Target, a bacterial YdhG-like domain-containing protein: MSELKTKPNKKSVKEFLNSITDENKKNDCRELAKLMEELSGDKPVMWGDSIVGFGKYHYVYKTGREGDWFRIGFSPRKQNIAVYLMPCIEEKKLEGLGKYKNGKSCLYIKNLSDVNLNILKKVLKRALRLTEHYV

Starting binder, a 118-residue nanobody: QVQLQESGGGLVQAGGSLRLSCAASAALFRGSLFGWYRQAPGKERAAAAAALGGESGFAADSVKGRFTISRDNAKNTVYLQMNSLKPEDTAVYYCAALVIPPGGDFYWGQGTQVTVSS

This is the structural model for those sequences.
């Protein structure tokens, strides 16, 4: 995986969100941004071309490779929204979440209305706790 | 070189307590999240306590209130405190390290046997 391409930058998150052509997806992404800012206590920041990230931690791997990464975030995609959270070791925590597709370190949802907001909040809070000693 | 080393397993009476330790190299510890898993005879490996977040972790539902995961950054060690042990807790317990994103590799220890007698 090449982490050199995905870095925080100064591009406007507001302009990025405004550029979303699907109105439902635009509104869902705006709602996600408000939720993640509230949960993290951090302002949204663009990472690469298409990721809205919240928070930052510094990783140092055993190989000596190091860099920065966001704690939680999302990326609007053509068919869905990628919601970035830490891998869930206990998949039972995702029970009752609703309609989603599971990835390595993210969930794919089509509409925010398809998921249980309370469970989504719990999973995002868990992701934040998992990185807190790296901040 | 050994990446993760579990210790503290053994035989204990029902109702007793046991503390497992998982020592990691400083380099792996610094860059990883940790969890404890267990594998009972004839069963698949499953989470015994969830991945560690901050100084106090949180346990899987089946052991909630009885098992506590914690992390000692000074000693590069993760612990599993097991209280009110039951015969059903008999298993091989594994420490696992997940290299924190964006990396994401998984490392397993060799396991330590915990046996809870009636």
């Amino acid at each position: 995986m090449s982490e050199l391409k995905t870095k925080p930058n100064k591009k406007s998150v507001k302009e990025f969100l405004n550029s979303i052509t699907d109105e439902n997806k635009k509104n869902d992404c705006r709602e996600l941004a408000k939720l993640m800012e509230e949960l993290s206590g951090d302002k949204p920041v663009m990472w690469g071309d298409s990721i809205v990230g919240f928070g930052k931690y510094h990783y140092v791997y055993k190989t000596g490779r190091e860099g920065d990464w966001f704690r939680i975030g999302f990326s609007p995609r053509k068919q869905n929204i990628a919601v970035y959270l830490m891998p869930c070791i206990e998949e039972k925590k995702l029970e009752g979440l609703g309609k989603y597709k599971n990835g390595k370190s993210c969930l794919y949802i089509k509409n925010l209305s398809d998921v249980n907001l309370n469970i989504l909040k719990k999973v995002l809070k868990r992701a934040l706790r998992l990185t807190e000693h790296y901040v | 070189q050994v990446q993760l080393q579990e210790s503290g397993g053994g035989l204990v009476q029902a109702g007793g307590s046991l503390r497992l330790s998982c020592a990691a190299s400083a380099a792996l510890f610094r860059g990883s999240l940790f969890g404890w898993y267990r594998q009972a005879p004839g069963k698949e490996r499953a989470a015994a306590a969830a991945a560690l977040g901050g100084e106090s972790g949180f346990a899987a539902d089946s052991v909630k209130g009885r098992f506590t995961i914690s992390r000692d950054n000074a000693k590069n060690t993760v612990y599993l405190q097991m209280n009110s042990l039951k015969p059903e807790d008999t298993a091989v317990y594994y420490c696992a390290a997940l290299v924190i994103p964006p990396g994401g590799d998984f490392y397993w220890g060799q396991g330590t046997q915990v046996t809870v007698s009636s």

The site combined a tyrosine-rich strand of the target (Tyr57, Tyr59, Tyr61), a loop around Met86 and Pro87, and a helix end and tail running from Arg129 to Tyr134. The nanobody initially placed CDR3 against the strand and loop, while CDR1 reached Val60, Lys62, Leu130 and Tyr134. Numbering is sequential along each chain and follows no antibody scheme.

All structures and binding outcomes described here were computed, and none was measured. Each trial mutated the best binder so far, called the incumbent.

## Trial 1: Ile100

The CDR3 mutation p.Ile100Val ranked lower than the starting design. Ile100 had packed against target Tyr57 and Tyr134, with a backbone hydrogen bond to Tyr61, whereas the variant could not be placed reliably. Valine is one carbon smaller and may have filled the space between the rings less well.

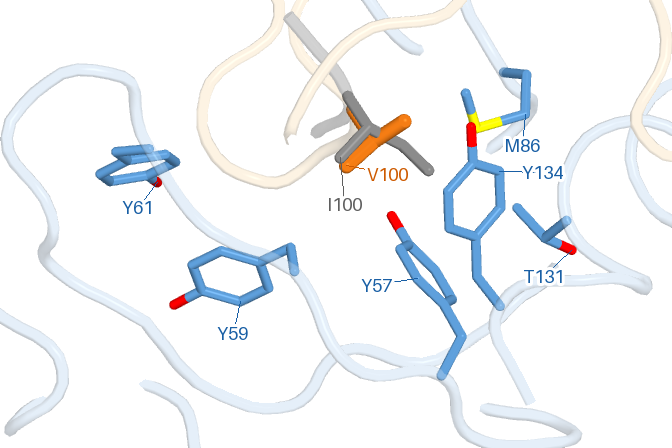
The p.Ile100Val site, with the old side chain in gray, the new one in orange, and target residues including Tyr57, Tyr61 and Tyr134 in blue. Throughout, dashed lines are the polar contacts of just the one model drawn; only those that persist from model to model count as bonds in the text.

## Trial 2: Phe58

Predicted affinity decreased with p.Phe58Thr in CDR2. The phenyl ring had rested against target Lys93, and the variant's binding mode was uncertain. A small polar side chain probably offered less surface to the lysine's aliphatic stem.

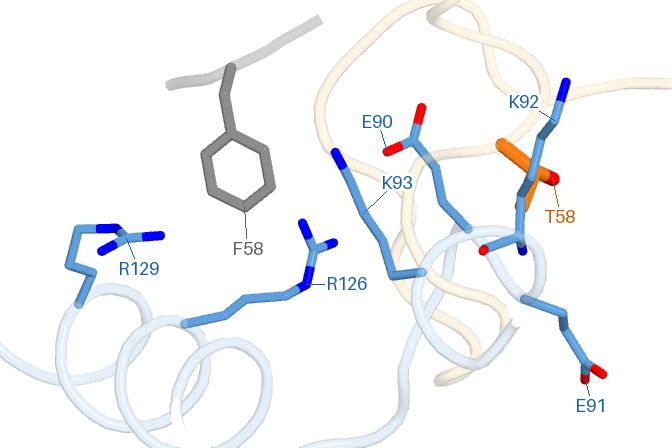
The p.Phe58Thr variant laid onto the incumbent's pose, near target Glu90, Lys93 and Arg126.

## Trial 3: Leu52 and Ser56

Together, the CDR2 mutations p.Leu52Tyr and p.Ser56Gly ranked higher, and both were carried forward. Leu52 had only grazed target Leu130, whereas Tyr52 packed against Arg129; binder Ala50 also gained contact with target Ile89. Position 56 made no lasting contact in either form. Aromatic rings lie well against arginine, which suggested a role for Tyr52, but neither mutation was tested alone.

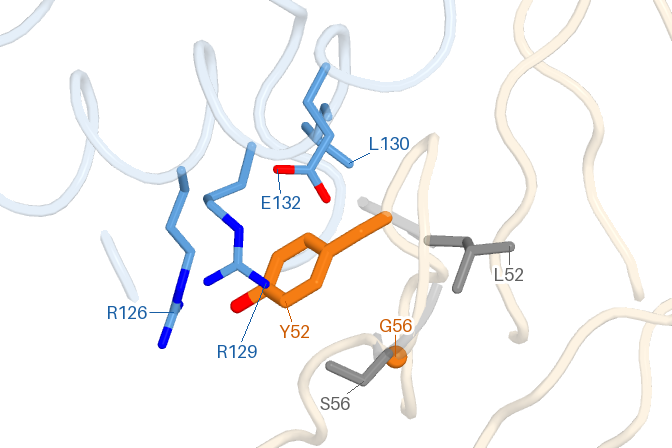
The p.Leu52Tyr and p.Ser56Gly mutations, with target Arg126, Arg129, Leu130 and Glu132.

## Trial 4: Leu33

In CDR1, p.Leu33Asn ranked far lower than the new incumbent. Leu33 had lain against target Met86 and Leu130, and no dependable complex emerged for the variant. In this incumbent, the amide apparently did not make up for the lost nonpolar packing.

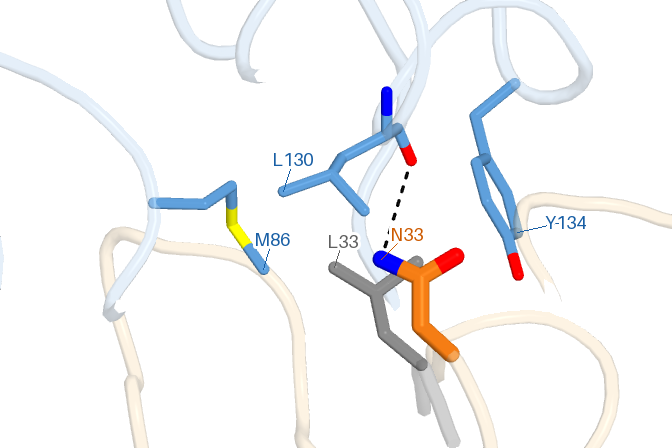
The p.Leu33Asn site beside target Met86, Leu130 and Tyr134.

## Trial 5: Gly31 and Gly54

Combining p.Gly31Asp in CDR1 with p.Gly54Thr in CDR2 sharply decreased predicted affinity. Gly31 had brushed target Val60 and Tyr134, and Gly54 had brushed His133. Such light contacts did not explain why the variant lacked a well-defined pose. Either added side chain might have crowded its surroundings or disturbed a loop shape that glycine permitted.

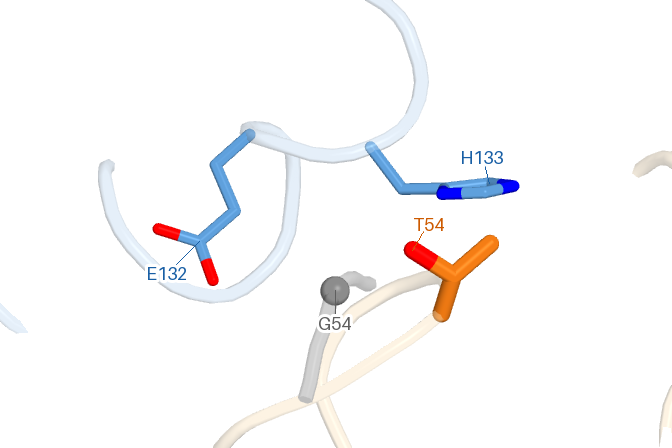
The p.Gly54Thr mutation overlaid on the incumbent's pose, with target Glu132 and His133.

## Trial 6: Arg30 and Phe34

The CDR1 pair p.Arg30Gln and p.Phe34Tyr ranked far lower. Arg30 had packed against target Val60 and formed a backbone hydrogen bond to Tyr134, while Phe34 had scarcely reached Ile89. The variant's placement was unreliable. Shortening and neutralizing residue 30, or adding a hydroxyl at 34, could have been responsible.

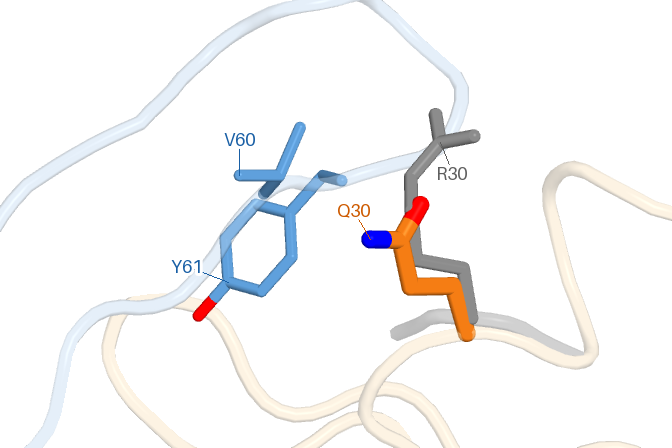
The p.Arg30Gln mutation superposed on the incumbent's pose, beside target Val60 and Tyr61.

## Trial 7: Gly35 and Ile100

With p.Gly35Ala in CDR1 and p.Ile100Gln in CDR3, predicted affinity decreased greatly. Gly35 had made marginal contact with target Ile89, Ile100 had sat against Tyr57 and Tyr134, and the variant gave no convincing arrangement. A polar amide plausibly suited that aromatic patch poorly, consistent with the sensitivity seen in trial 1, although Ala35 may have contributed.

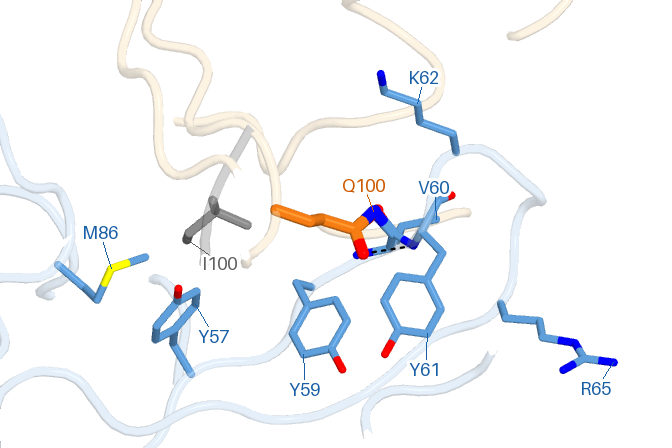
The p.Ile100Gln site among target Tyr57, Tyr59, Tyr61 and Met86.

## Trial 8: Leu33 and Leu98

The variant carrying p.Leu33Phe in CDR1 and p.Leu98Asp in CDR3 ranked far below the incumbent. Leu33 had contacted target Met86 and Leu130, and Leu98 had contacted Pro87; the new contacts could not be assigned with confidence. A bulkier ring, a charge against nonpolar surface, or both may have disrupted the fit.

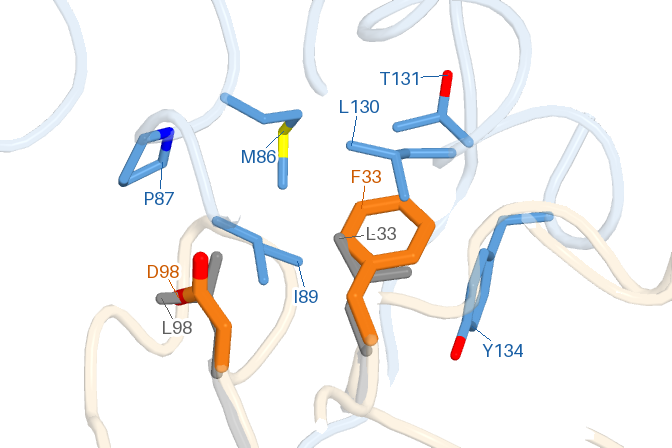
The p.Leu33Phe and p.Leu98Asp mutations laid onto the incumbent's pose, near target Met86, Pro87 and Leu130.

## Trial 9: Pro101

The single CDR3 mutation p.Pro101Ala increased predicted affinity and was retained. Pro101 had packed against target Met86, with a backbone hydrogen bond to Tyr57. Ala101 instead met Tyr59 and Tyr61, and the binder shifted.

Binder Ile100 gained packing with target Pro87 and Thr131, and binder Arg30 exchanged its backbone hydrogen bond to Tyr134 for a salt bridge with Glu66. Binder Ala47 and Ala50 lost their respective contacts with target Glu90 and Ile89. Removing proline's ring may have let CDR3 settle more closely into the site.

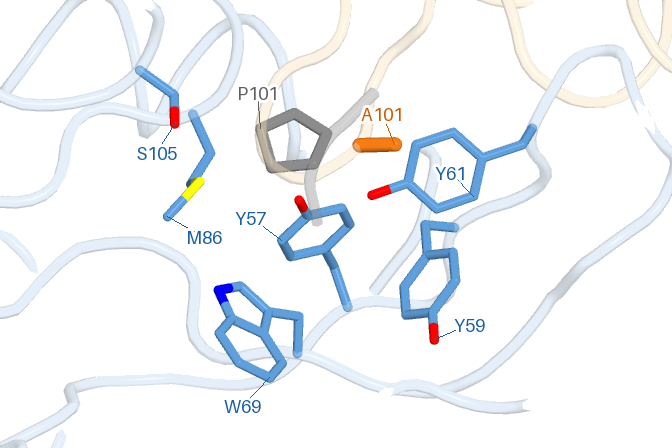
The p.Pro101Ala site with target Tyr57, Tyr59, Tyr61 and Met86.

## Trial 10: Leu98 and Tyr107

Two CDR3 mutations, p.Leu98Pro and p.Tyr107Gln, together ranked far lower. Leu98 had packed against target Pro87 and Leu130, but Pro98 held no stable contact. Gln107 only skimmed target Lys62, against which the tyrosine had rested.

The pose moved: binder Ala27 lost target Lys62, and binder Arg30 left Val60 and Glu66 for His133. A new salt bridge from binder Glu55 to target Arg129 seemingly could not offset these losses. The effects of the two mutations were not separated.

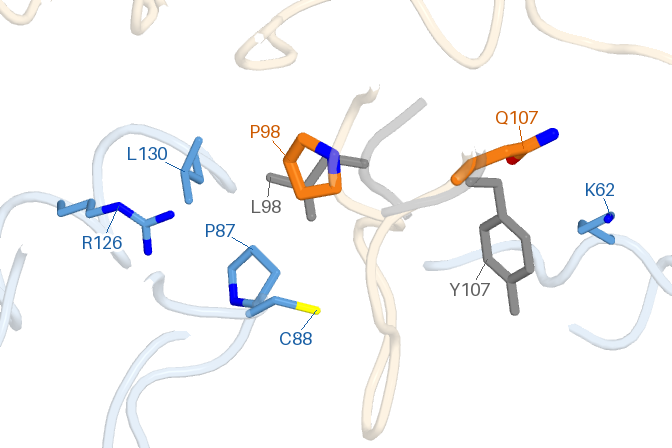
The p.Leu98Pro and p.Tyr107Gln mutations, with target Lys62, Pro87 and Leu130.

## Trial 11: Leu33 and Val99

Pairing p.Leu33Asn in CDR1 with p.Val99Gln in CDR3 gave a variant that ranked higher and became the incumbent. Leu33 had simply packed against target Leu130. Asn33 hydrogen-bonded to that residue's backbone and engaged Tyr134 through packing and both side-chain and backbone hydrogen bonds. Gln99 kept valine's contact with target Tyr61, and binder Tyr52 gained contact with Leu130.

The same asparagine had ranked far lower in trial 4. The shift that accompanied Ala101 may have brought its amide within reach of polar partners at the helix end, or Gln99 may have helped. Neither mutation could be credited alone.

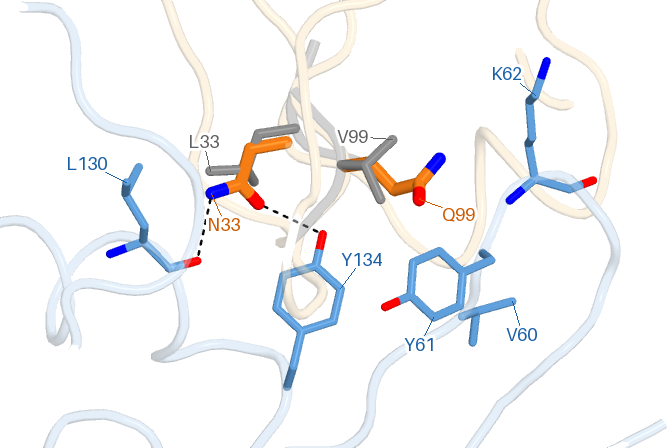
The p.Leu33Asn and p.Val99Gln mutations, with target Tyr61, Leu130 and Tyr134.

## Trial 12: Pro102

In CDR3, p.Pro102Val caused a large decrease in predicted affinity. Pro102 had nestled among target Leu4, Tyr59, Trp69 and Met86, with a backbone hydrogen bond to Tyr61. The variant had no trustworthy pose. Because valine is also nonpolar, the ring's shape or backbone constraint probably mattered here.

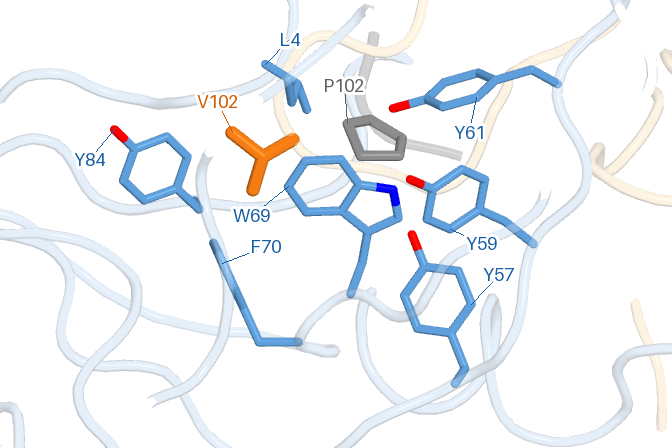
The p.Pro102Val site among target Leu4, Tyr59, Tyr61 and Trp69.

## Trial 13: Ala101

The neighboring mutation p.Ala101Leu ranked far lower. Leucine still touched target Tyr59 and Tyr61, but other binder residues lost contacts: Gln99 with Tyr61, Pro102 with Tyr59, and Asn33 its backbone hydrogen bond to Tyr134. The larger side chain may have propped them away from the target.

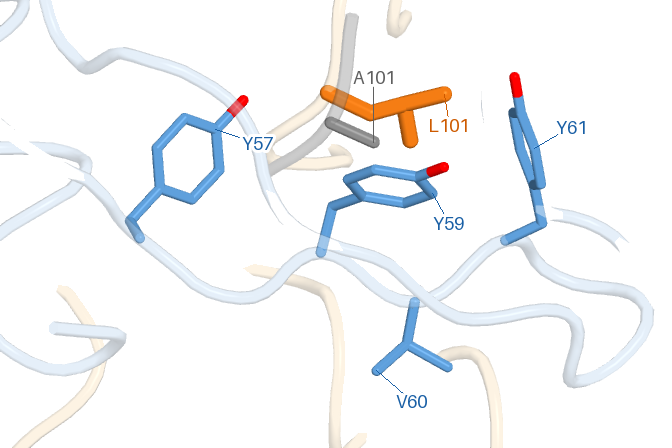
The p.Ala101Leu site beside target Tyr57, Tyr59, Val60 and Tyr61.

## Trial 14: Gly54

The CDR2 mutation p.Gly54Arg left predicted affinity essentially unchanged and was not kept. Glycine had lightly touched target His133, and arginine found no consistent partner, presumably facing solvent. This tolerance hinted that Asp31 had been the greater problem in trial 5, although branched threonine could behave differently from arginine.

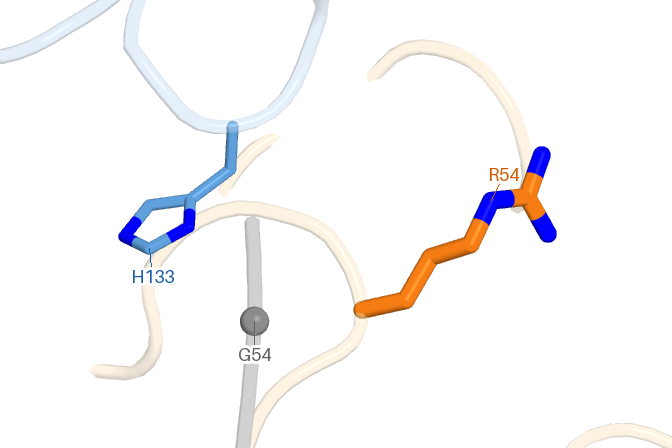
The p.Gly54Arg site with target His133.

## Trial 15: Glu55 and Phe106

With p.Glu55Gly in CDR2 and p.Phe106Tyr in CDR3, the variant ranked about level with the incumbent, which was retained. Position 55 had no persistent contact before or after. Unlike Phe106, Tyr106 packed against target Cys88, but binder Tyr52 lost its contact with Arg129. The gain and loss may have cancelled.

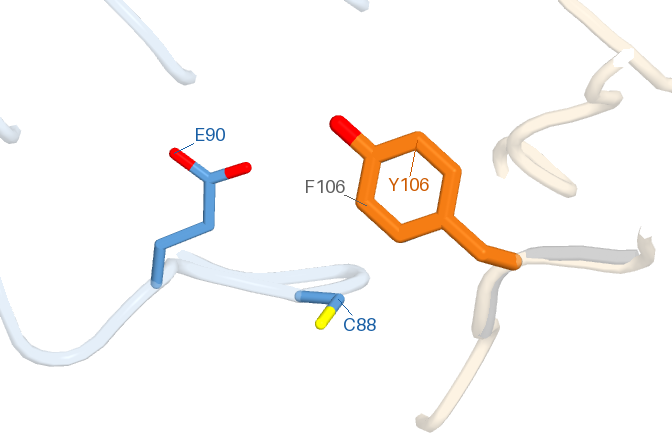
The p.Phe106Tyr site with target Cys88 and Glu90.

## Resulting design and target preferences

The best design overall came from trial 11: QVQLQESGGGLVQAGGSLRLSCAASAALFRGSNFGWYRQAPGKERAAAAAAYGGEGGFAADSVKGRFTISRDNAKNTVYLQMNSLKPEDTAVYYCAALQIAPGGDFYWGQGTQVTVSS

It carried p.Leu33Asn, p.Leu52Tyr, p.Ser56Gly, p.Val99Gln and p.Pro101Ala, ranked far higher than the start, and had a confidently predicted interface.

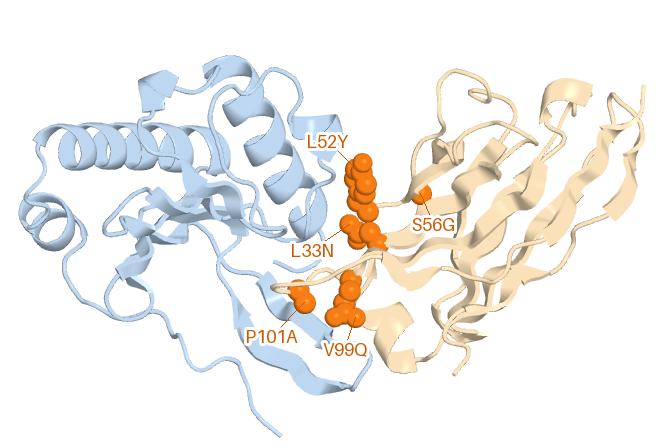
The whole final complex, with the target in pale blue, the binder in pale orange, and side chains that differ from the start as orange spheres.

The predictions favored a closely fitted, largely nonpolar CDR3 core. This meant leucine at 98 against target Pro87 and Leu130, isoleucine at 100 against Tyr57 and Tyr134, a small alanine at 101 beside Tyr59 and Tyr61, and proline at 102 against Tyr59, Trp69 and Met86.

Around that core, the favored binder placed the aromatic rings of Tyr52 and Tyr107 against target Arg129 and Lys62, respectively. Binder Arg30 and Asp105 formed salt bridges with target Glu66 and Lys104, and binder Gly104 shared a backbone hydrogen bond with Cys88. Asn33 supplied hydrogen bonds to target Leu130 and Tyr134, but was favored only in a design that also carried Ala101 and Gln99.

The predictions argued against shrinking binder residue 100, placing leucine's bulk at 101, or exchanging the rings of Pro102 and Phe58 for small branched side chains. Aspartate or proline at 98, glutamine at 30, 100 or 107, aspartate at 31 and phenylalanine at 33 also warranted caution, although each was tested only in a pair.